# Shaping a nanobody against a Legionella BON domain protein

A phenylalanine stands out among the charged and polar residues of a loop in the target, a BON domain-containing protein from Legionella. The binder is a nanobody, with three binding loops, CDR1 to CDR3, on a supporting framework. Structures and outcomes alike are computed, and nothing here is measured.

Target sequence: MSKVTMKVSNGTIYLSGEVDSDKDFENIVTLAESTAGVTAVNVDNLFVKDNHQSLADLYLTAKIKGTLIRKNILDKNFSAWTIDIKTQNGHVYLTGQADSVINKQAILDTVKSITEVKTIDDNL

Starting nanobody: QVQLVESGGALVQPGGSLRLSCAASGFTFSNYQMRWYRQAPGKEREWVAGMASNGGYTSYEDSVKGRFTISRDDARNTVYLQMNSLKPEDTAVYYCNVNAGGDYWGQGTQVTVSS

The predicted pose of the binder on its target:
């Protein structure tokens, strides 16, 4: 974690260096995607030392989480979340309990808007 | 289907050198990070070296820094591990690894450093 450099250019955050694990990768990309004014996060130079899950799926999960935070649909404090988001090969699995029907629709609309999403398995 | 095939493992004397190769197929090689691991008898598998997809970042386990060099040839879909100043404690089966829609491993290649 301590070896990550961030540069910002024209709405894109460039993350470079290394993180120790899949969890660390997902967390730092979520943070970057959650930043106000961010339109893209580039991870081409971000190495994951102990990598056992698809980086594309970890990135997609992080993009979904970060976008939901950036749009004020979910709290930036993950401990307040009552939903879980997982991805596998572009297929998104939503479980848990949304705060309301309106909140659930906002979550679904946001996930649908993300180009890399192939399908949504909605169990909210 | 993703395939990784390691080669170049041999018996060498302490202080010697080897170059391991890992031929990859079944995925767009240039888009993925590549890793070398090793496993000595009776020990857990350990990470040795890794390389970002664009080749601009490399990282090494502390005990091999300065002795081992990871490289890649995207035209040949091959990742290499150049091992110099070999020590008996480098004796292990060496594995190539990629995560490309799944966690994939080669069969391994045996490196033995002994007089």
């Amino acid at each position: 974690m301590s070896k990550v450099t961030m540069k910002v250019s024209n709405g894109t955050i460039y993350l470079s260096g290394e993180v120790d694990s899949d969890k660390d990768f997902e967390n730092i990309v979520t943070l970057a995607e959650s930043t106000a004014g961010v339109t893209a996060v580039n991870v081409d130079n971000l190495f994951v030392k102990d990598n056992h899950q698809s980086l594309a799926d970890l990135y997609l999960t992080a993009k979904i989480k970060g976008t939901l935070i950036r749009k004020n649909i979910l709290d930036k404090n993950f401990s307040a979340w009552t939903i879980d988001i997982k991805t596998q090969n572009g297929h998104v699995y939503l479980t848990g309990q949304a705060d309301s029907v309106i909140n659930k629709q906002a979550i679904l609309d946001t996930v649908k808007s993300i180009t890399e999403v192939k399908t949504i398995d909605d169990n909210l | 289907q993703v395939q990784l095939v390691e080669s170049g493992g041999a018996l060498v004397q302490p202080g010697g050198s080897l170059r391991l190769s890992c031929a990859a197929s079944g995925f767009t090689f240039s888009n993925y990070q590549m890793r070398w691991y090793r496993q000595a008898p009776g020990k857990e598998r350990e990470w040795v070296a890794g390389m970002a997809s664009n080749g601009g970042y490399t990282s090494y386990e502390d005990s091999v820094k300065g002795r081992f060099t990871i490289s890649r040839d995207d035209a040949r879909n091959t990742v290499y591990l150049q091992m110099n100043s070999l020590k008996p404690e480098d004796t292990a089966v060496y594995y190539c690894n990629v995560n490309a829609g799944g966690d994939y491993w080669g069969q391994g290649t045996q490196v033995t450093v002994s007089s």

Residues are numbered sequentially along each chain, without an antibody numbering scheme. Every substitution is in the binder, and each mutant is compared with its parent, the best design so far.

## 1. Q33L

What is the predicted effect of Q33L on binding? Decline. Leucine replaces a CDR1 amide with a side chain unable to form hydrogen bonds. Neither parent nor mutant docks convincingly, so contacts cannot explain the drop.

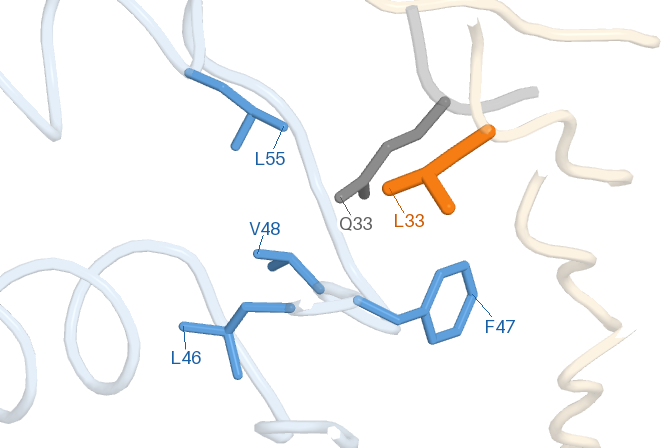
Q33L near target L46, F47, V48 and L55, with the old side chain gray, the new orange and target residues blue. Dashes in these pictures mark polar contacts in a single prediction; the discussion ignores those that don't recur across predictions.

## 2. A52E

Is A52E predicted to bind less well than the parent? Yes, weaker binding is predicted. A small CDR2 side chain becomes long and acidic, but with both placements uncertain, the cause stays open.

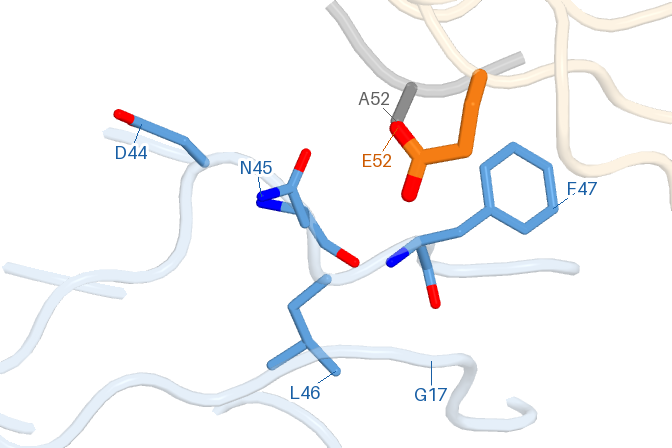
A52E with target G17, D44, N45, L46 and F47.

## 3. R35V, M51R and S59Q

Is predicted binding better after R35V, M51R and S59Q, or not? It is worse. CDR1 loses a positive charge, while CDR2 gains one and a longer polar side chain. There is still no reliable pose, and no substitution can be singled out.

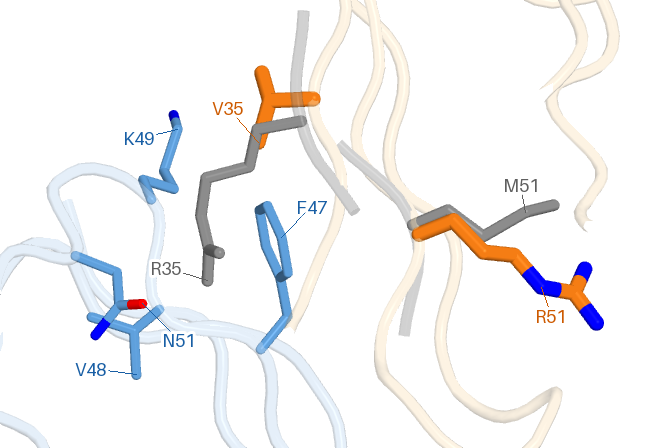
R35V and M51R with target F47, V48, K49 and N51.

## 4. M51F and S53A

Would you expect M51F and S53A to destabilise the complex? No, it is likely stabilised. A credible pose emerges, with binder F51 grazing target F47 and binder A53 grazing target D44. A rigid aromatic ring may help seat CDR2 beside the target's phenylalanine, though the credit belongs to the pair. Both substitutions carry forward.

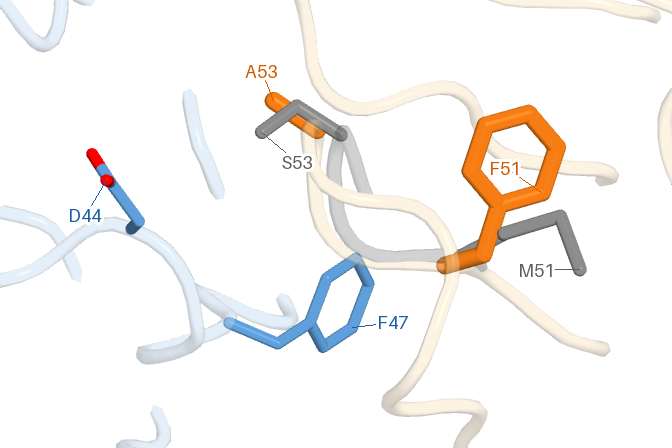
S53A and M51F with target D44 and F47.

## 5. A100S and G101D

What verdict describes the predicted effect of A100S and G101D? None. In CDR3, serine picks up a faint contact with target S54 that alanine lacks, while aspartate gives up glycine's faint contact with target N89. The parent stays.

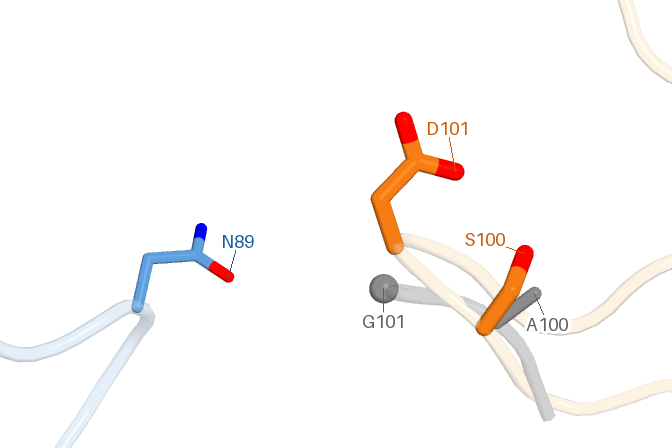
A100S and G101D with target N89.

## 6. A53H

Should A53H be expected to bind less well than the parent? No, comparable binding is expected. Histidine only brushes target D44, as alanine does, suggesting that this CDR2 position has room to spare. Alanine is retained.

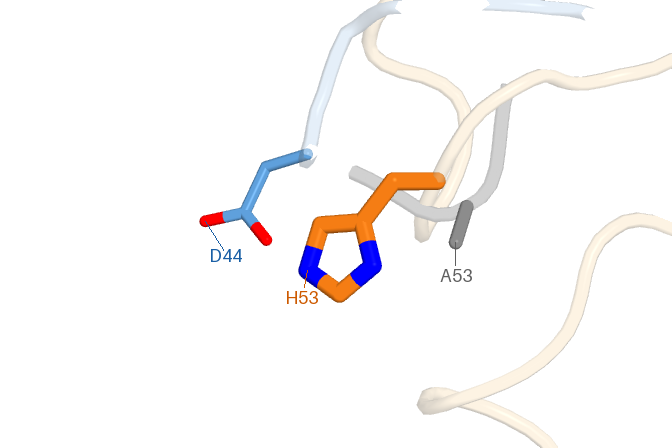
A53H with target D44.

## 7. F51Y, A52S and Y57F

Do F51Y, A52S and Y57F improve modelled binding, or not? No, it is far worse, and the pose becomes unreliable. In the parent's CDR2, F51 skims target F47, A52 rests against target N45, and Y57 lies against target G17, E18 and F47 while hydrogen bonding to E18.

The mutant adds hydroxyls at two nonpolar positions and removes one that probably serves the E18 bond. Any of these could contribute.

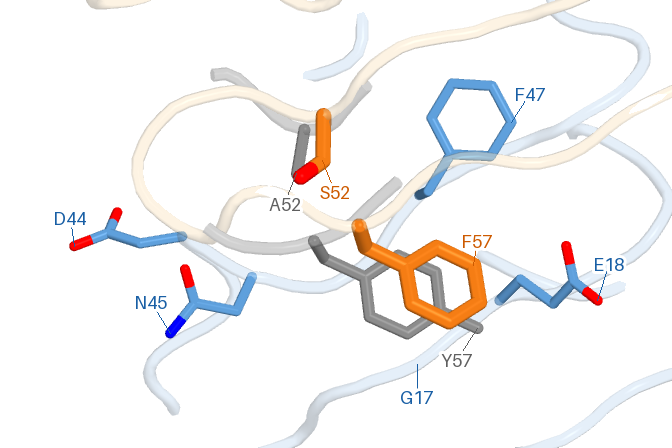
Y57F and A52S with target G17, E18, D44, N45 and F47.

## 8. G50A

Is G50A likely to destabilise the complex? Yes, severely, in the prediction. The parent's CDR2 glycine lightly touches target F47, whereas the mutant has no dependable placement. Even a methyl group may crowd the space that the target's ring needs.

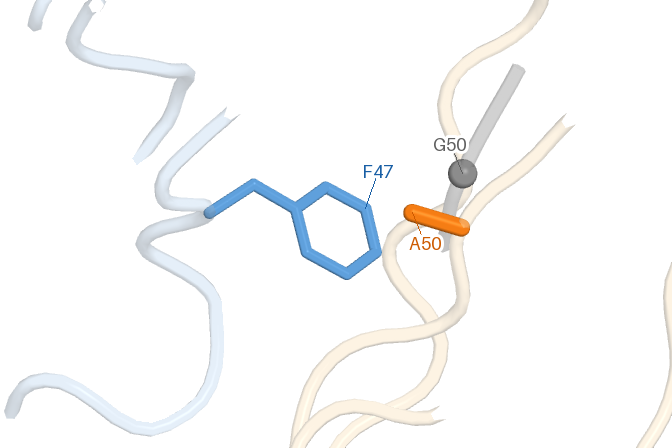
G50A with target F47.

## 9. Y57N

How would you sum up the computed effect of Y57N on binding? A steep decline. The CDR2 tyrosine's contacts with target G17, E18 and F47 give way to an uncertain pose. Asparagine can hydrogen bond, but probably lacks the reach and broad ring to serve both E18 and F47.

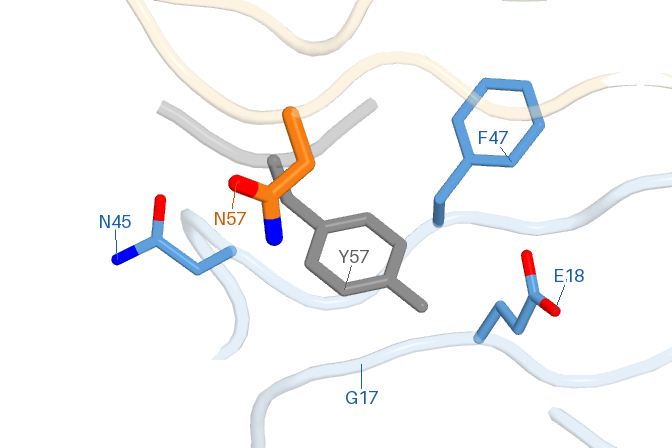
Y57N with target G17, E18, N45 and F47.

## 10. S30R, A100T and G101D

Is poorer binding expected from S30R, A100T and G101D? No, better binding is expected. In CDR3, T100 makes a backbone hydrogen bond to target S54 where alanine has no lasting contact, and D101 grazes target N89 as glycine does. CDR1 position 30 makes no persistent contact with either side chain.

Threonine's branching may steady the loop, but mutant 5 differs at both 30 and 100, so arginine could also matter. All three carry forward.

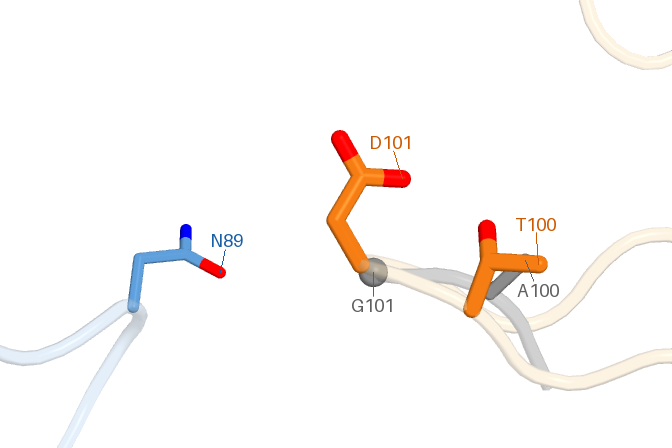
G101D and A100T with target N89.

## 11. F51M and T100S

Is binding predicted to be better after F51M and T100S, or not? It is worse. Methionine keeps CDR2's light touch on target F47, but in CDR3 the backbone bond to target S54 fades to a glancing contact. Binder N54 gains a hydrogen bond to target N45, evidently without making up the loss.

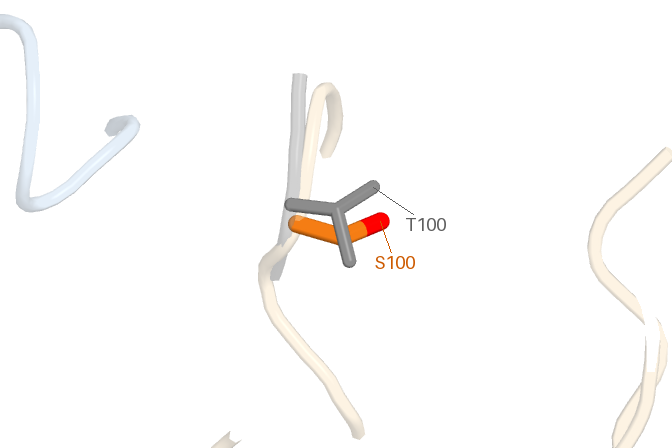
T100S, with no target residue near enough to draw.

## 12. D103E

Would you expect D103E to make the complex less stable? No, it is likely much more stable. Both CDR3 acids hydrogen bond to target H52, but glutamate, one methylene longer, also packs against it. Binder R35 gains a hydrogen bond to target N51, and framework Y37 bonds to the backbone of target N51 and leans on H52.

In exchange, binder W47 loses its packing on target F47, binder Y57 its packing on target G17, and binder N99 its bond to the H52 backbone. The extra reach seems to let the nanobody settle more closely around target N51 and H52. This becomes the parent.

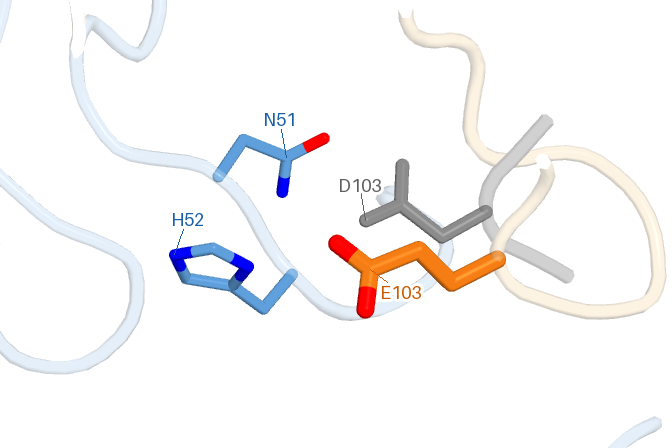
D103E with target N51 and H52.

## 13. Y32F and F51M

What do Y32F and F51M do to predicted binding? Weaken. CDR1 position 32 has no lasting target contact with or without its hydroxyl, and CDR2 position 51 still skims target F47. The contacts leave the decline unexplained.

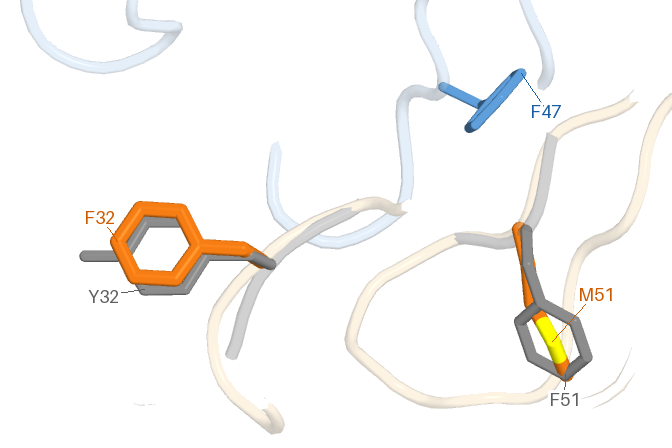
F51M and Y32F with target F47.

## 14. F51M and T100S

With E103 in place, is the F51M and T100S mutant expected to bind less well than the parent? Yes, weaker binding is predicted. Binder position 51 still grazes target F47. Here T100 only brushes target S54, and serine does likewise while also touching target N89. Binder Y57 regains target G17. No lost contact accounts for the result, so the stiffer parental side chains may help by shaping their loops.

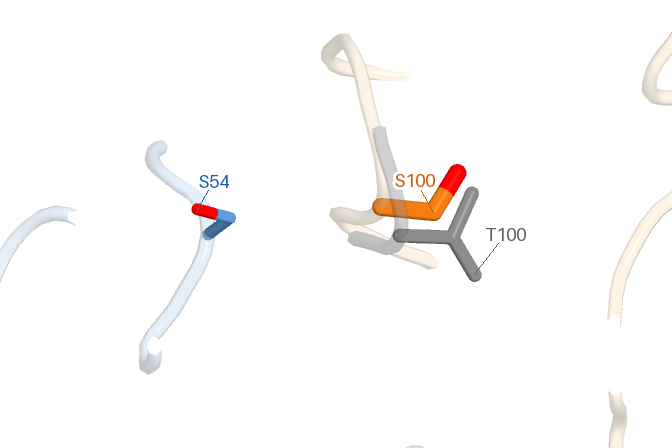
T100S with target S54.

## 15. F29S and Y32F

Is computed binding better with F29S and Y32F, or not? It is far worse. Neither CDR1 position holds the target before or after, yet binder Y37 loses its bond to target N51, and binder Y37 and N99 both stop packing on target H52. Binder W47 and Y57 return to target F47 and G17, respectively.

Phenylalanine at 29 commonly anchors CDR1 in the nanobody's core, so serine may loosen the loop and shift the pose, although its effect is not isolated.

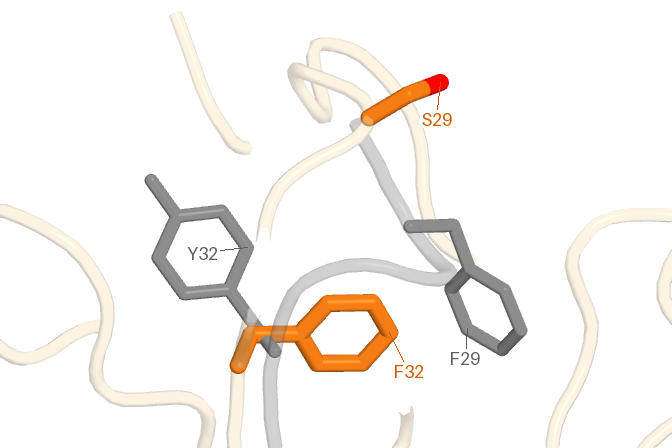
F29S and Y32F, with the old binder laid onto the new pose and no target residue near enough to draw.

## 16. Y32F, F51M and T100S

Would you expect Y32F, F51M and T100S together to destabilise the complex? Yes, it is likely destabilised. Binder position 32 still lacks a stable contact, 51 and 100 keep their light touches on target F47 and S54, and Y57 regains target G17. These contacts offer no clear cause. Every mutant containing F51M falls behind its parent, though that substitution is never tested alone.

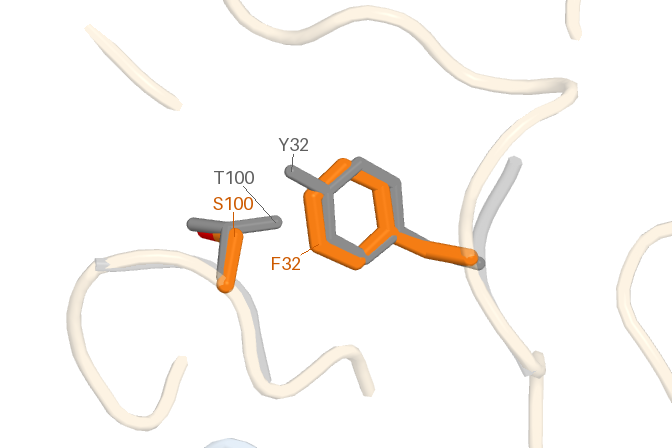
T100S and Y32F, with no target residue near enough to draw.

## What does this target want from a binder?

The best design is mutant 12, carrying S30R, M51F, S53A, A100T, G101D and D103E. It is predicted to bind far better than the start, with moderate confidence in its interface.

Final sequence: QVQLVESGGALVQPGGSLRLSCAASGFTFRNYQMRWYRQAPGKEREWVAGFAANGGYTSYEDSVKGRFTISRDDARNTVYLQMNSLKPEDTAVYYCNVNTDGEYWGQGTQVTVSS

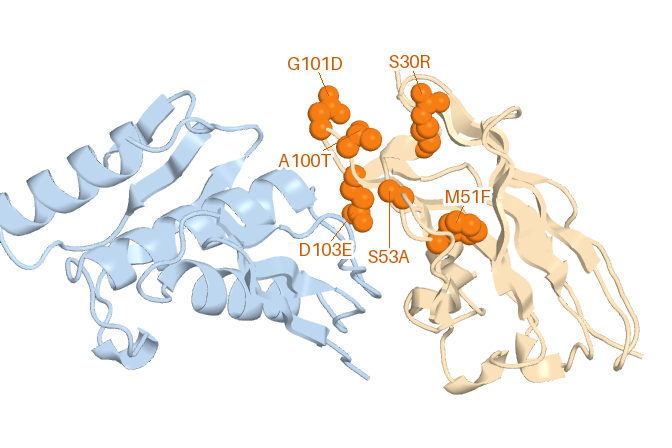
The whole final complex, target pale blue and binder pale orange, with side chains that differ from the start as orange spheres.

The predictions favor a binder that surrounds target F47 and H52 while hydrogen bonding along the loop that carries them. Binder Q33, R35, Y57 and S59 pack on F47, with Y57 and S59 also bonding to target E18. Binder Q33, R35, Y37, W47, N54 and N99 offer polar groups to the target's backbone between D44 and N51. Target H52 is flanked by the binder's Y37 and W105 rings, N99 and E103.

The clearest preferences, each from a single substitution, are for the longer acid at binder position 103, tyrosine over asparagine at 57, and glycine over alanine at 50. Phenylalanine at 29 and 51 and threonine at 100 are favored on evidence from combined changes, while 53 accepts alanine or histidine. The predictions discourage crowding target F47, shortening the side chains that reach target E18 and H52, and assuming that CDR1 residues without target contacts are free to change.